# Supplementary Note: An Antibody Fv Against an Anti-Sigma Factor Antagonist from *Kibdelosporangium phytohabitans*

## The covered surface

The binder covered a mostly nonpolar patch on the target, formed by two helices and the loops beside them. Isoleucine, leucine, methionine and phenylalanine side chains supplied much of this surface, while glutamates, an arginine and a glutamine added charge and polarity around them. The target is an anti-sigma factor antagonist, a protein of the class that counteracts anti-sigma factors in bacteria. The binder is an antibody Fv, a paired heavy-chain and light-chain variable domain.

The structures and outcomes below were all computed, not measured, so real binding effects may not match them.

Target sequence: MKQLLRIAAGQVRAAWVLSVAGEIDLSTVDQLDKAVVAAVNEAAGGLVVLDLTEVTFLSSNGMASLLQGNELAATAGIDVRVVVAASGAVRRALEITGLMEFLAIYPTLSDALTL

Starting design: VH: QVQLQQSGPEVVKPGASVKMSCKASGYTFTDYAMHWVRQKPGQGLDWIGYINPEDGDTDYDEKFKGKATLTSDTSTSTAYMELSSLRSEDTAVYYCARNASKFRYVGALFYWGQGTLVTVSS VL: DIVMTQSPDSLAVSLGERVTMNCKSSQSLLDEEYELNFLAWYQQKPGQSPKLLIYWVVIRASGVPDRFSGSGSGTDFTLTISSVQAEDVAVYYCQQFYSGITFGGGTKLEIK

Co-folded model of the target and the binder:
């Protein structure tokens, strides 16, 4: 029950990047929520990038957390871009729930960093 | 600014038919299914059915088969429901509501019209 | 058909109180392949059309305040309002979309 989610944060060019690995579900979503709040506070250039390419599972609670973080950032005037690989569990979860259209989705970190 | 504008109230006699409209704006009409929901006075919500404007496909709750007919006109972005053989128990507000997602199986209803009151009285 | 049963039928609470209301389905709404439950909640204020609050059990629709939250899985689901406000006076409906669409009978929330 440990090491289910790992988050690293740092500035990359004009963006504050959260690199997320592991499983995002009810037991881990609080870690993600705290990291997003911190990232919004750190985003000097007005851009946060959530890199989910190493996320292996995304539950409905995790999807709710992403949408909430997106709204939080928007209220603070911060753009959020989400990196989701072209295939895999995260993309499938967002596609089958119909939630893709509510997030700014990019296939690679490089694409998300392009202003 | 998705909007669903429904036609005005109807007062009809038992045995009559009524056809009401739901005009959509602010999105691509053919991308989302349109649902219809009944609410009798002081009561809850009953799903009637949906139409997919892209191909005209429909599905109905069993108790509305033969009672309701759903159609749409893509050139005017308008969905229609016809109710036949009206009886006093059909007095209700009838709502149109757009599907939450392009995927019909995500049957949550994001945008609702204002409702059309149908009163069936002698 | 999947029958949706809500409880209580009505409740009255003071401003700022935490409120929970329950919804039970006659069949599981869980799709095990995707680990998703096909459940939504609606709010209907007096004289207004219903408004989607939550779908997929936990996903708030755009513009819905964060005091509204959902939980549950399978056959048992809960809507929670963490701190009730005057504008929350409404009837709340749950709805399944696993097989067809059916609504619960509603829970009426009042301020005492």
């Amino acid at each position: 029950m440990k090491q289910l989610l790992r988050i690293a944060a740092g500035q990359v060019r004009a963006a504050w990047v959260l690199s997320v690995a592991g499983e995002i579900d009810l037991s881990t979503v609080d870690q993600l929520d705290k990291a997003v709040v911190a990232a919004v506070n750190e985003a000097a250039g007005g851009l946060v990038v959530l890199d989910l390419t190493e996320v292996t599972f995304l539950s409905s609670n995790g999807m709710a957390s992403l949408l909430q973080g997106n709204e939080l950032a928007a209220t603070a005037g911060i753009d959020v871009r989400v990196v989701v690989a072209a295939s895999g569990a995260v993309r499938r979860a967002l596609e089958i729930t119909g939630l893709m259209e509510f997030l700014a989705i990019y296939p690679t970190l490089s694409d998300a960093l392009t202003l | 600014q998705v909007q669903l504008q429904q036609s005005g109230p109807e007062v009809v006699k038992p045995g009559a038919s009524v056809k009401m409209s739901c005009k959509a704006s602010g999105y691509t009409f053919t991308d989302y299914a349109m649902h219809w929901v009944r609410q009798k006075p002081g009561q809850g919500l009953d799903w009637i059915g949906y139409i997919n404007p892209e191909d005209g496909d429909t599905d109905y709750d069993e108790k509305f088969k033969g009672k309701a007919t759903l159609t749409s006109d893509t050139s005017t972005s308008t969905a229609y429901m016809e109710l036949s053989s009206l009886r006093s128990e059909d007095t209700a507000v009838y709502y149109c509501a757009r599907n939450a997602s392009k995927f019909r199986y995500v049957g949550a209803l994001f945008y609702w019209g204002q409702g059309t009151l149908v009163t069936v009285s002698s | 058909d999947i029958v949706m049963t809500q409880s209580p039928d009505s409740l009255a609470v003071s401003l700022g109180e935490r409120v929970t209301m329950n919804c039970k389905s006659s069949q599981s709404l869980l799709d095990e392949e995707y680990e998703l439950n096909f459940l939504a909640w609606y709010q209907q204020k007096p004289g207004q059309s219903p408004k989607l609050l939550i779908y997929w059990v936990v996903i708030r629709a755009s513009g819905v305040p964060d005091r509204f939250s959902g939980s549950g899985s399978g056959t048992d689901f809960t809507l929670t309002i963490s701190s009730v406000q005057a504008e929350d006076v409404a009837v709340y409906y749950c709805q399944q979309f696993y097989s067809g669409i059916t609504f619960g009978g509603g829970t009426k929330l009042e301020i005492k």

Residues are numbered sequentially along each chain. In the starting design, light-chain CDR-L2 lay over target residues S60, N61, M63, A64, L67 and L99, and CDR-L1 reached F57, I96 and T97. The heavy chain met target I96, E101 and F102. This design was the first current lead.

## Heavy-chain Y105 and its light-chain neighbors

The first mutant carried heavy-chain Y105->F + light-chain Y34->K + light-chain E35->S, and it is expected to be a weaker binder than the current lead. In CDR-H3, Y105 had hydrogen-bonded to the backbone of target I96 and packed against that residue; F105 kept no steady contact. In CDR-L1, K34 still packed on I96, but S35 only grazed F57, where E35 had packed. The shorter serine may have covered the aromatic F57 less well, though the three mutations were not separated. The lead stayed unchanged.

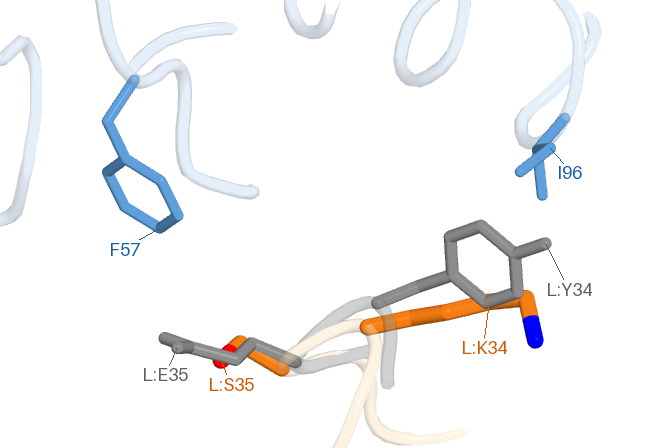
Light-chain Y34->K and E35->S near target residues F57 and I96, with old side chains in gray, new ones in orange and the target in blue. Each close-up shows one of several predicted models, with close polar atoms joined by dashes; a bond that most other predictions lack is treated as absent in the text.

The next mutant combined heavy-chain Y105->G + light-chain Y55->L + light-chain R60->Y. It was inferior by the score. G105 lost the I96 contacts, and L55, a framework residue, lost the slight touches Y55 had made with T97, L99 and F102. In CDR-L2, R60 had hydrogen-bonded to target Q68, whereas Y60 merely brushed it. Heavy-chain S101 gained packing on G98 and a hydrogen bond to E101, and the backbone of heavy-chain K102 also hydrogen-bonded to E101. Losing the polar link to Q68 may have contributed, but the lead was kept without a clear culprit.

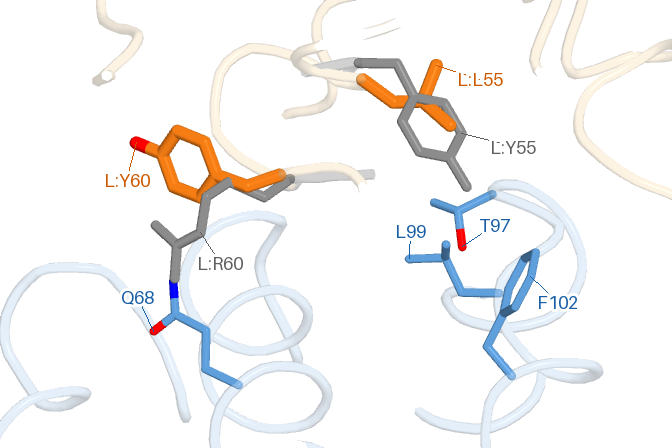
Light-chain Y55->L and R60->Y near target residues Q68, T97, L99 and F102.

Heavy-chain N99->M + A100->M + V106->L, all in CDR-H3, made a mutant computed to be neither favorable nor unfavorable. N99 had no steady target contact, and neither did M99. M100 lightly touched I96, T97, G98 and E101, where A100 had touched only E101. L106 lost V106's slight contact with I96 and T97. Small gains and losses may simply have offset each other; none of these mutations was carried forward.

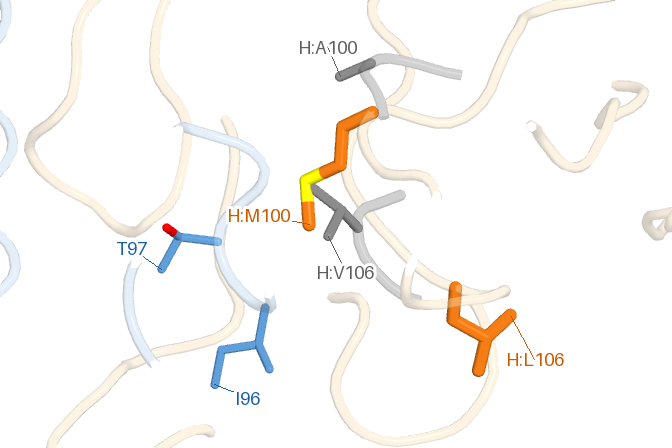
Heavy-chain A100->M and V106->L near target residues I96 and T97.

## Light-chain V58 over S60 and N61

Light-chain V58->R was tested alone, and this mutant is expected to be a far weaker binder. V58, in CDR-L2, had packed on target S60 and N61. With R58, the model no longer placed the complex confidently, so no new contacts could be read. A likely reason is that a long, charged side chain does not suit a spot filled by a small, nonpolar one. The lead kept V58.

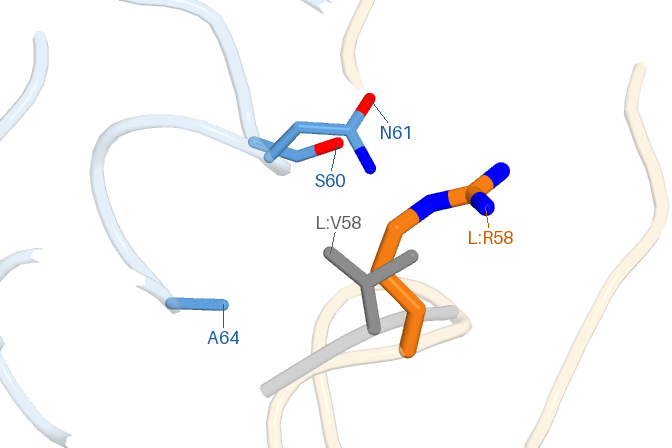
Light-chain V58->R near target residues S60, N61 and A64.

Another mutant joined light-chain Y34->H + E35->D + V58->L and was far inferior by the score. The lead's Y34 packed on I96, E35 on F57 and V58 on S60 and N61. All three contacts became uncertain because the predicted placement was unreliable. The larger leucine may have crowded position 58, but the CDR-L1 mutations could equally have mattered. The lead did not change.

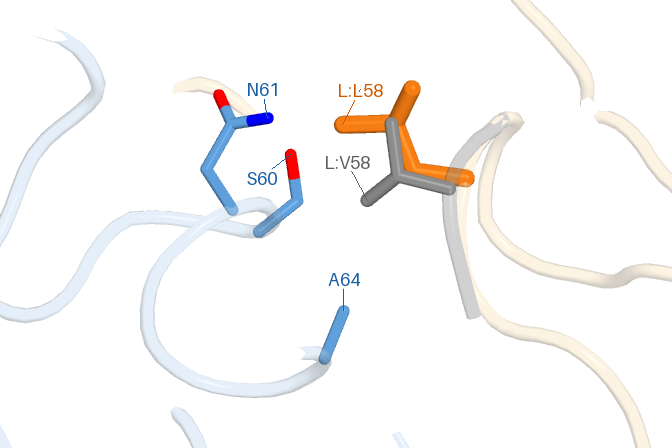
Light-chain V58->L near target residues S60, N61 and A64.

## Heavy-chain F110 beside F102

The mutant with heavy-chain D57->E + V106->R + F110->L scored level with the current lead. D57, in CDR-H2, had no steady target contact, and E57 made none. R106 lost V106's faint touches on I96 and T97. In CDR-H3, F110 had packed on target F102, an aromatic pairing that L110 did not keep. The level result suggests that this pairing contributed little, but a compensating effect cannot be excluded. The lead remained in place.

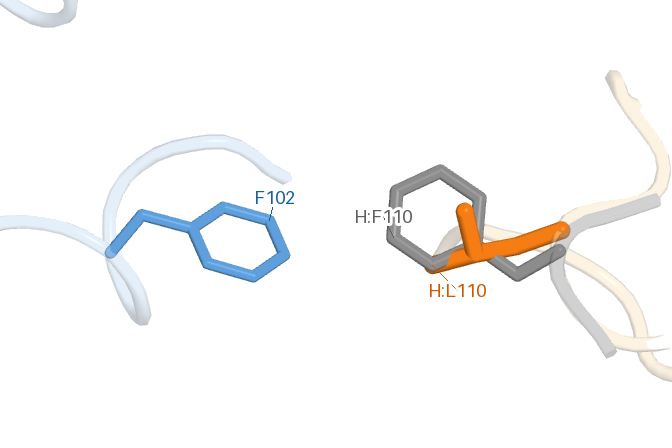
Heavy-chain F110->L near target residue F102.

## Light-chain I59 and the nonpolar pocket

Heavy-chain Y32->M + heavy-chain S101->I + light-chain Y34->R + light-chain I59->D gave a mutant computed to be strongly unfavorable. Y32, in CDR-H1, had hydrogen-bonded to E101, S101 had grazed G98, and Y34 had packed on I96. I59 had sat against M63, A64, L67 and L99. No trustworthy pose showed what replaced these contacts. Placing an acid among those nonpolar side chains is a plausible cause, though not an isolated one. None of the four was adopted.

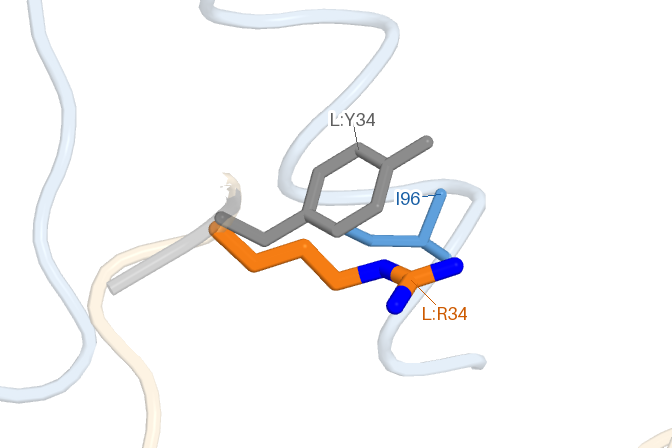
Light-chain Y34->R near target residue I96, with the mutant laid onto the earlier design's pose.

With light-chain W56->N + V58->Q + I59->Y, the mutant is predicted to bind far more weakly. W56 had packed on T97 and hydrogen-bonded to its backbone, while V58 covered S60 and N61 and I59 filled the nonpolar pocket. The replacements had no dependable pose. Asparagine offers far less nonpolar surface than tryptophan, which may have hurt, but three altered contact positions leave the blame shared. The lead stood.

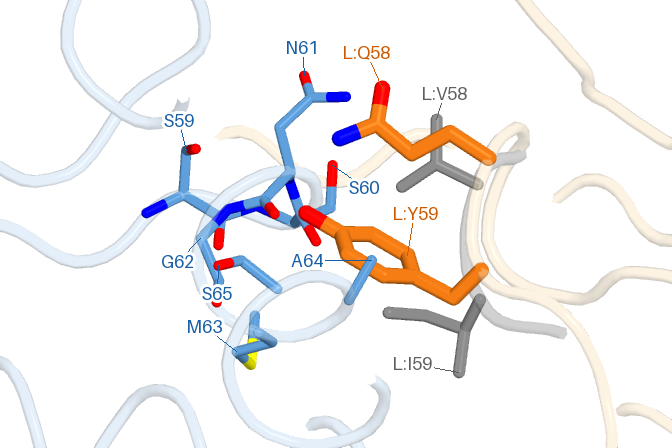
Light-chain I59->Y and V58->Q near target residues S59, S60, N61, G62, M63, A64 and S65, with the mutant laid onto the earlier design's pose.

## The F102 edge and the E101 contact

Heavy-chain Y105->M + heavy-chain F110->Q + light-chain Y55->H produced no real change by the score. M105 lost both the hydrogen bond and the packing that Y105 had given I96. Q110 still packed on F102, and H55 kept slight touches on T97 and L99 but not F102. Apparently the Y105 contacts could be lost without a predicted penalty, at least in this combination. The mutations were not retained.

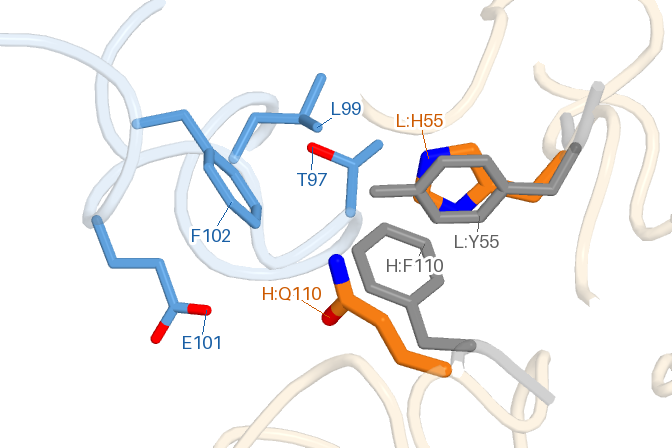
Light-chain Y55->H and heavy-chain F110->Q near target residues T97, L99, E101 and F102.

The mutant bearing heavy-chain V106->I + heavy-chain F110->N + light-chain Y55->H + light-chain I59->L was computed to be unfavorable. I106 and N110 had no steady target contact, so the slight V106 touches and the F110 packing on F102 disappeared. H55 grazed only T97. L59 still packed on M63, A64 and L99, exchanging L67 for T97, and the unmutated light-chain W56 lost its hydrogen bond to the T97 backbone. These changes do not single out a cause. The lead was unaltered.

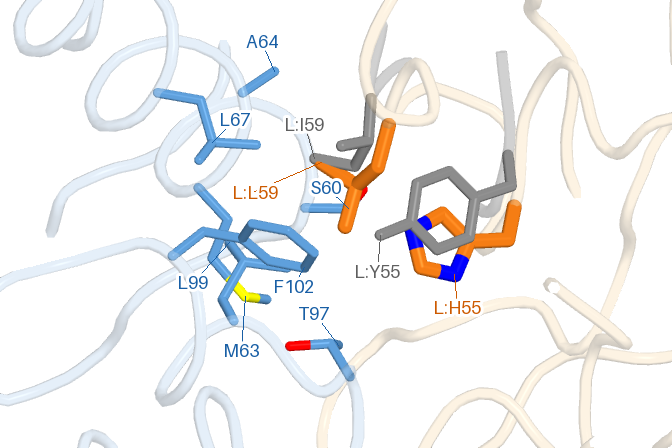
Light-chain I59->L and Y55->H near target residues S60, M63, A64, L67, T97, L99 and F102.

Heavy-chain Y32->K + heavy-chain V106->H + light-chain Y55->V yielded a mutant about equal to the current lead. K32 formed a salt bridge with E101 in place of Y32's hydrogen bond, as opposite charges allow. H106 and V55 lost the slight contacts of their predecessors. Elsewhere, light-chain I59 gained packing on S60, while light-chain S62 and the backbone of G63 hydrogen-bonded to target E71. These apparent gains brought no predicted advantage, and the lead was retained.

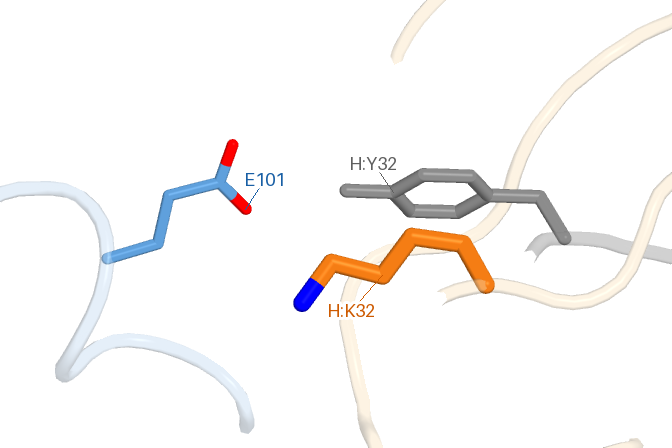
Heavy-chain Y32->K near target residue E101.

Combining heavy-chain F110->P + light-chain Y34->F + light-chain W56->F + light-chain I59->A left the predicted binding essentially unchanged. P110 lost the F102 contact. F34 packed on R92 and A93 as well as I96. F56 kept the packing on T97 but not W56's hydrogen bond to its backbone, and A59 reached only A64 of the pocket. Light-chain S62 and the G63 backbone again hydrogen-bonded to E71. The wider aromatic contact at position 34 may have balanced some losses; the lead did not move.

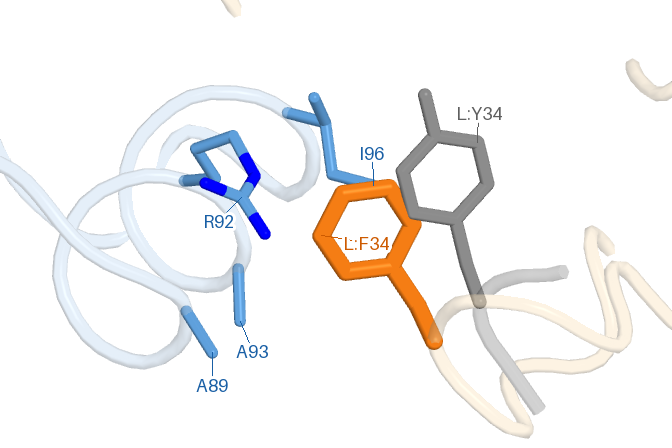
Light-chain Y34->F near target residues A89, R92, A93 and I96.

## The CDR-H3 tip and CDR-L1

Heavy-chain R104->I, tested alone, is expected to be a stronger binder than the current lead. Neither R104 nor I104, in CDR-H3, had a steady target contact, so the contacts do not explain the gain. I104 was carried forward in a new lead.

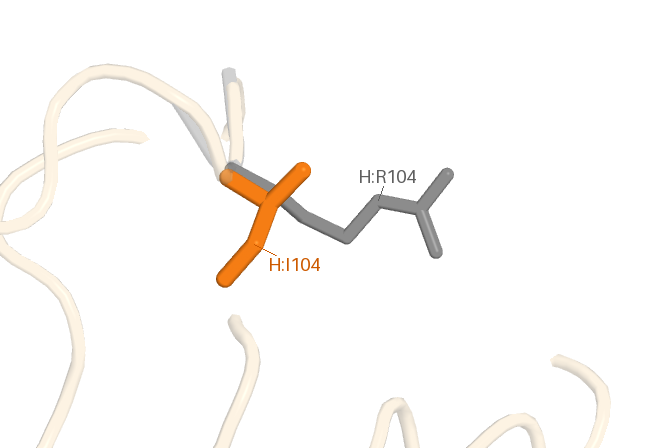
Heavy-chain R104->I, with no target residue close enough to be drawn.

On that lead, heavy-chain A33->P + heavy-chain A100->M + heavy-chain Y105->S + light-chain L30->F gave a mutant superior by the score. P33 in CDR-H1 and F30 in CDR-L1 made no steady target contact, like the residues they replaced. M100 lightly touched T97, G98 and E101, while S105 gave up Y105's contacts with I96. Heavy-chain R98 gained a salt bridge with E101, S101 a hydrogen bond to the backbone of E95, and F103 packing on E95. Light-chain L36 lost T97, and I59 lost L67 and L99. The new charge pairing with E101 may have helped, but no single mutation earns the credit. All four joined the lead.

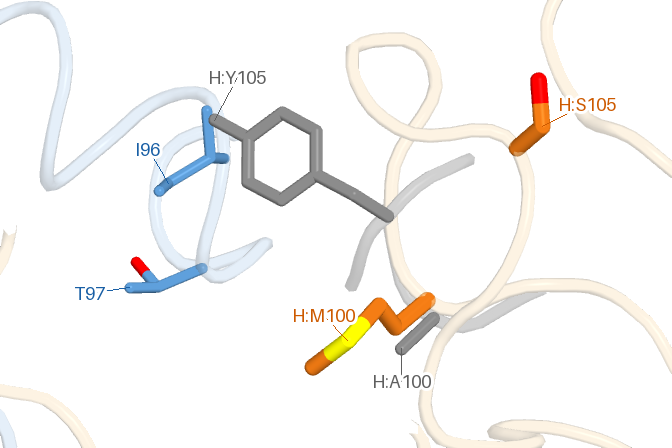
Heavy-chain Y105->S and A100->M near target residues I96 and T97, with the old binder laid onto the new pose.

Light-chain E35->Q + L39->F + A61->S then made a mutant computed to be favorable against the updated lead. Q35 packed on F57 just as E35 had. F39 in CDR-L1 and S61 in CDR-L2 had no steady target contact, nor had L39 or A61. The contacts therefore leave the improvement unexplained and cannot divide it among the three. All were carried forward.

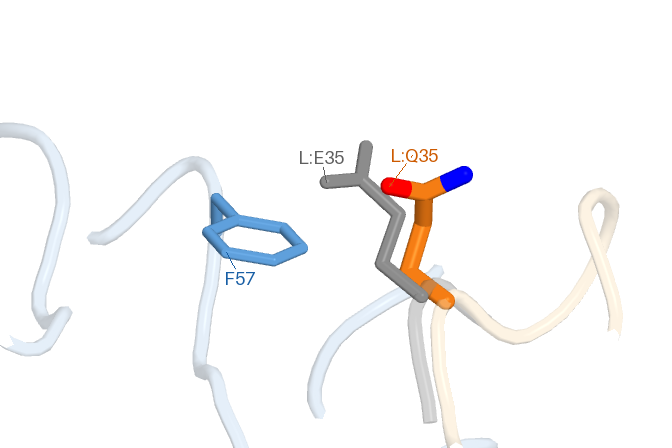
Light-chain E35->Q near target residue F57.

Heavy-chain F103->Y + light-chain S99->G + light-chain G100->P came out level with the current lead. Y103 packed on E95 and I96, as F103 had; both are aromatic, which may be why the contact survived. The CDR-L3 positions 99 and 100 had no steady target contact before or after. The lead kept F103, S99 and G100.

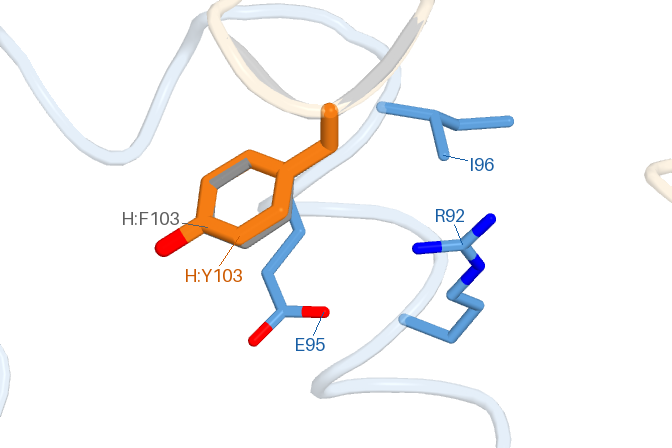
Heavy-chain F103->Y near target residues R92, E95 and I96.

## The assembled interface

The overall best design was therefore the lead carrying heavy-chain A33->P + A100->M + R104->I + Y105->S and light-chain L30->F + E35->Q + L39->F + A61->S. It is expected to be a far stronger binder than the starting design, and its interface was predicted with confidence. In this model, I104 packed on I96, and light-chain Y34 hydrogen-bonded to R92.

Best design: VH: QVQLQQSGPEVVKPGASVKMSCKASGYTFTDYPMHWVRQKPGQGLDWIGYINPEDGDTDYDEKFKGKATLTSDTSTSTAYMELSSLRSEDTAVYYCARNMSKFISVGALFYWGQGTLVTVSS VL: DIVMTQSPDSLAVSLGERVTMNCKSSQSLFDEEYQLNFFAWYQQKPGQSPKLLIYWVVIRSSGVPDRFSGSGSGTDFTLTISSVQAEDVAVYYCQQFYSGITFGGGTKLEIK

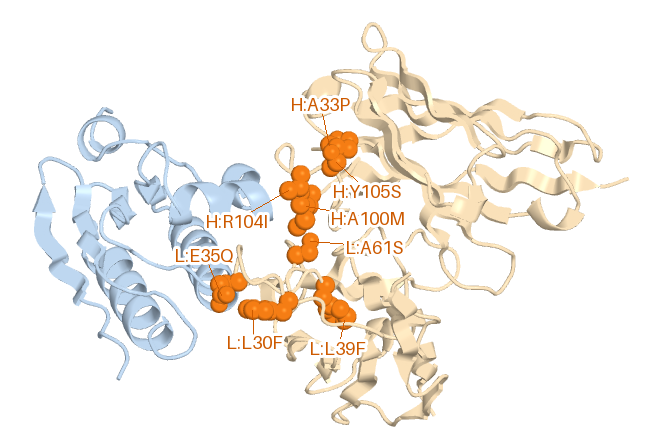
The whole complex, with the target in pale blue, the binder in pale orange and the side chains that differ from the start as orange spheres.

## What this target wants from a binder

The predictions favor a light chain that keeps close, nonpolar cover over the S60 to A64 helix. Position 58 wants a small nonpolar side chain such as valine: arginine alone was strongly unfavorable, and leucine and glutamine appeared only in far weaker predicted combinations. Position 59 suits isoleucine against M63 and A64. Leucine and alanine kept part of that contact with mixed results, while aspartate and tyrosine belonged to strongly unfavorable groups.

Aromatic residues fit light-chain positions 34 and 56, facing I96 and T97; phenylalanine at both was tolerated in one combination. At position 35, glutamate or glutamine can pack on F57, while serine and aspartate occurred only in inferior mutants. R60 is worth keeping for Q68, although its one replacement was not isolated.

On the heavy chain, E101 favors a hydrogen-bonding or basic partner, supplied at different times by Y32, K32 and R98. Isoleucine at position 104 has the clearest individual support. An aromatic residue at 103 suits E95 and I96. Position 105 does not require tyrosine, since serine was part of a favorable group, and position 110 tolerated several replacements. The main things to avoid are bulk or charge at light-chain 58 and, more tentatively, an acid at light-chain 59.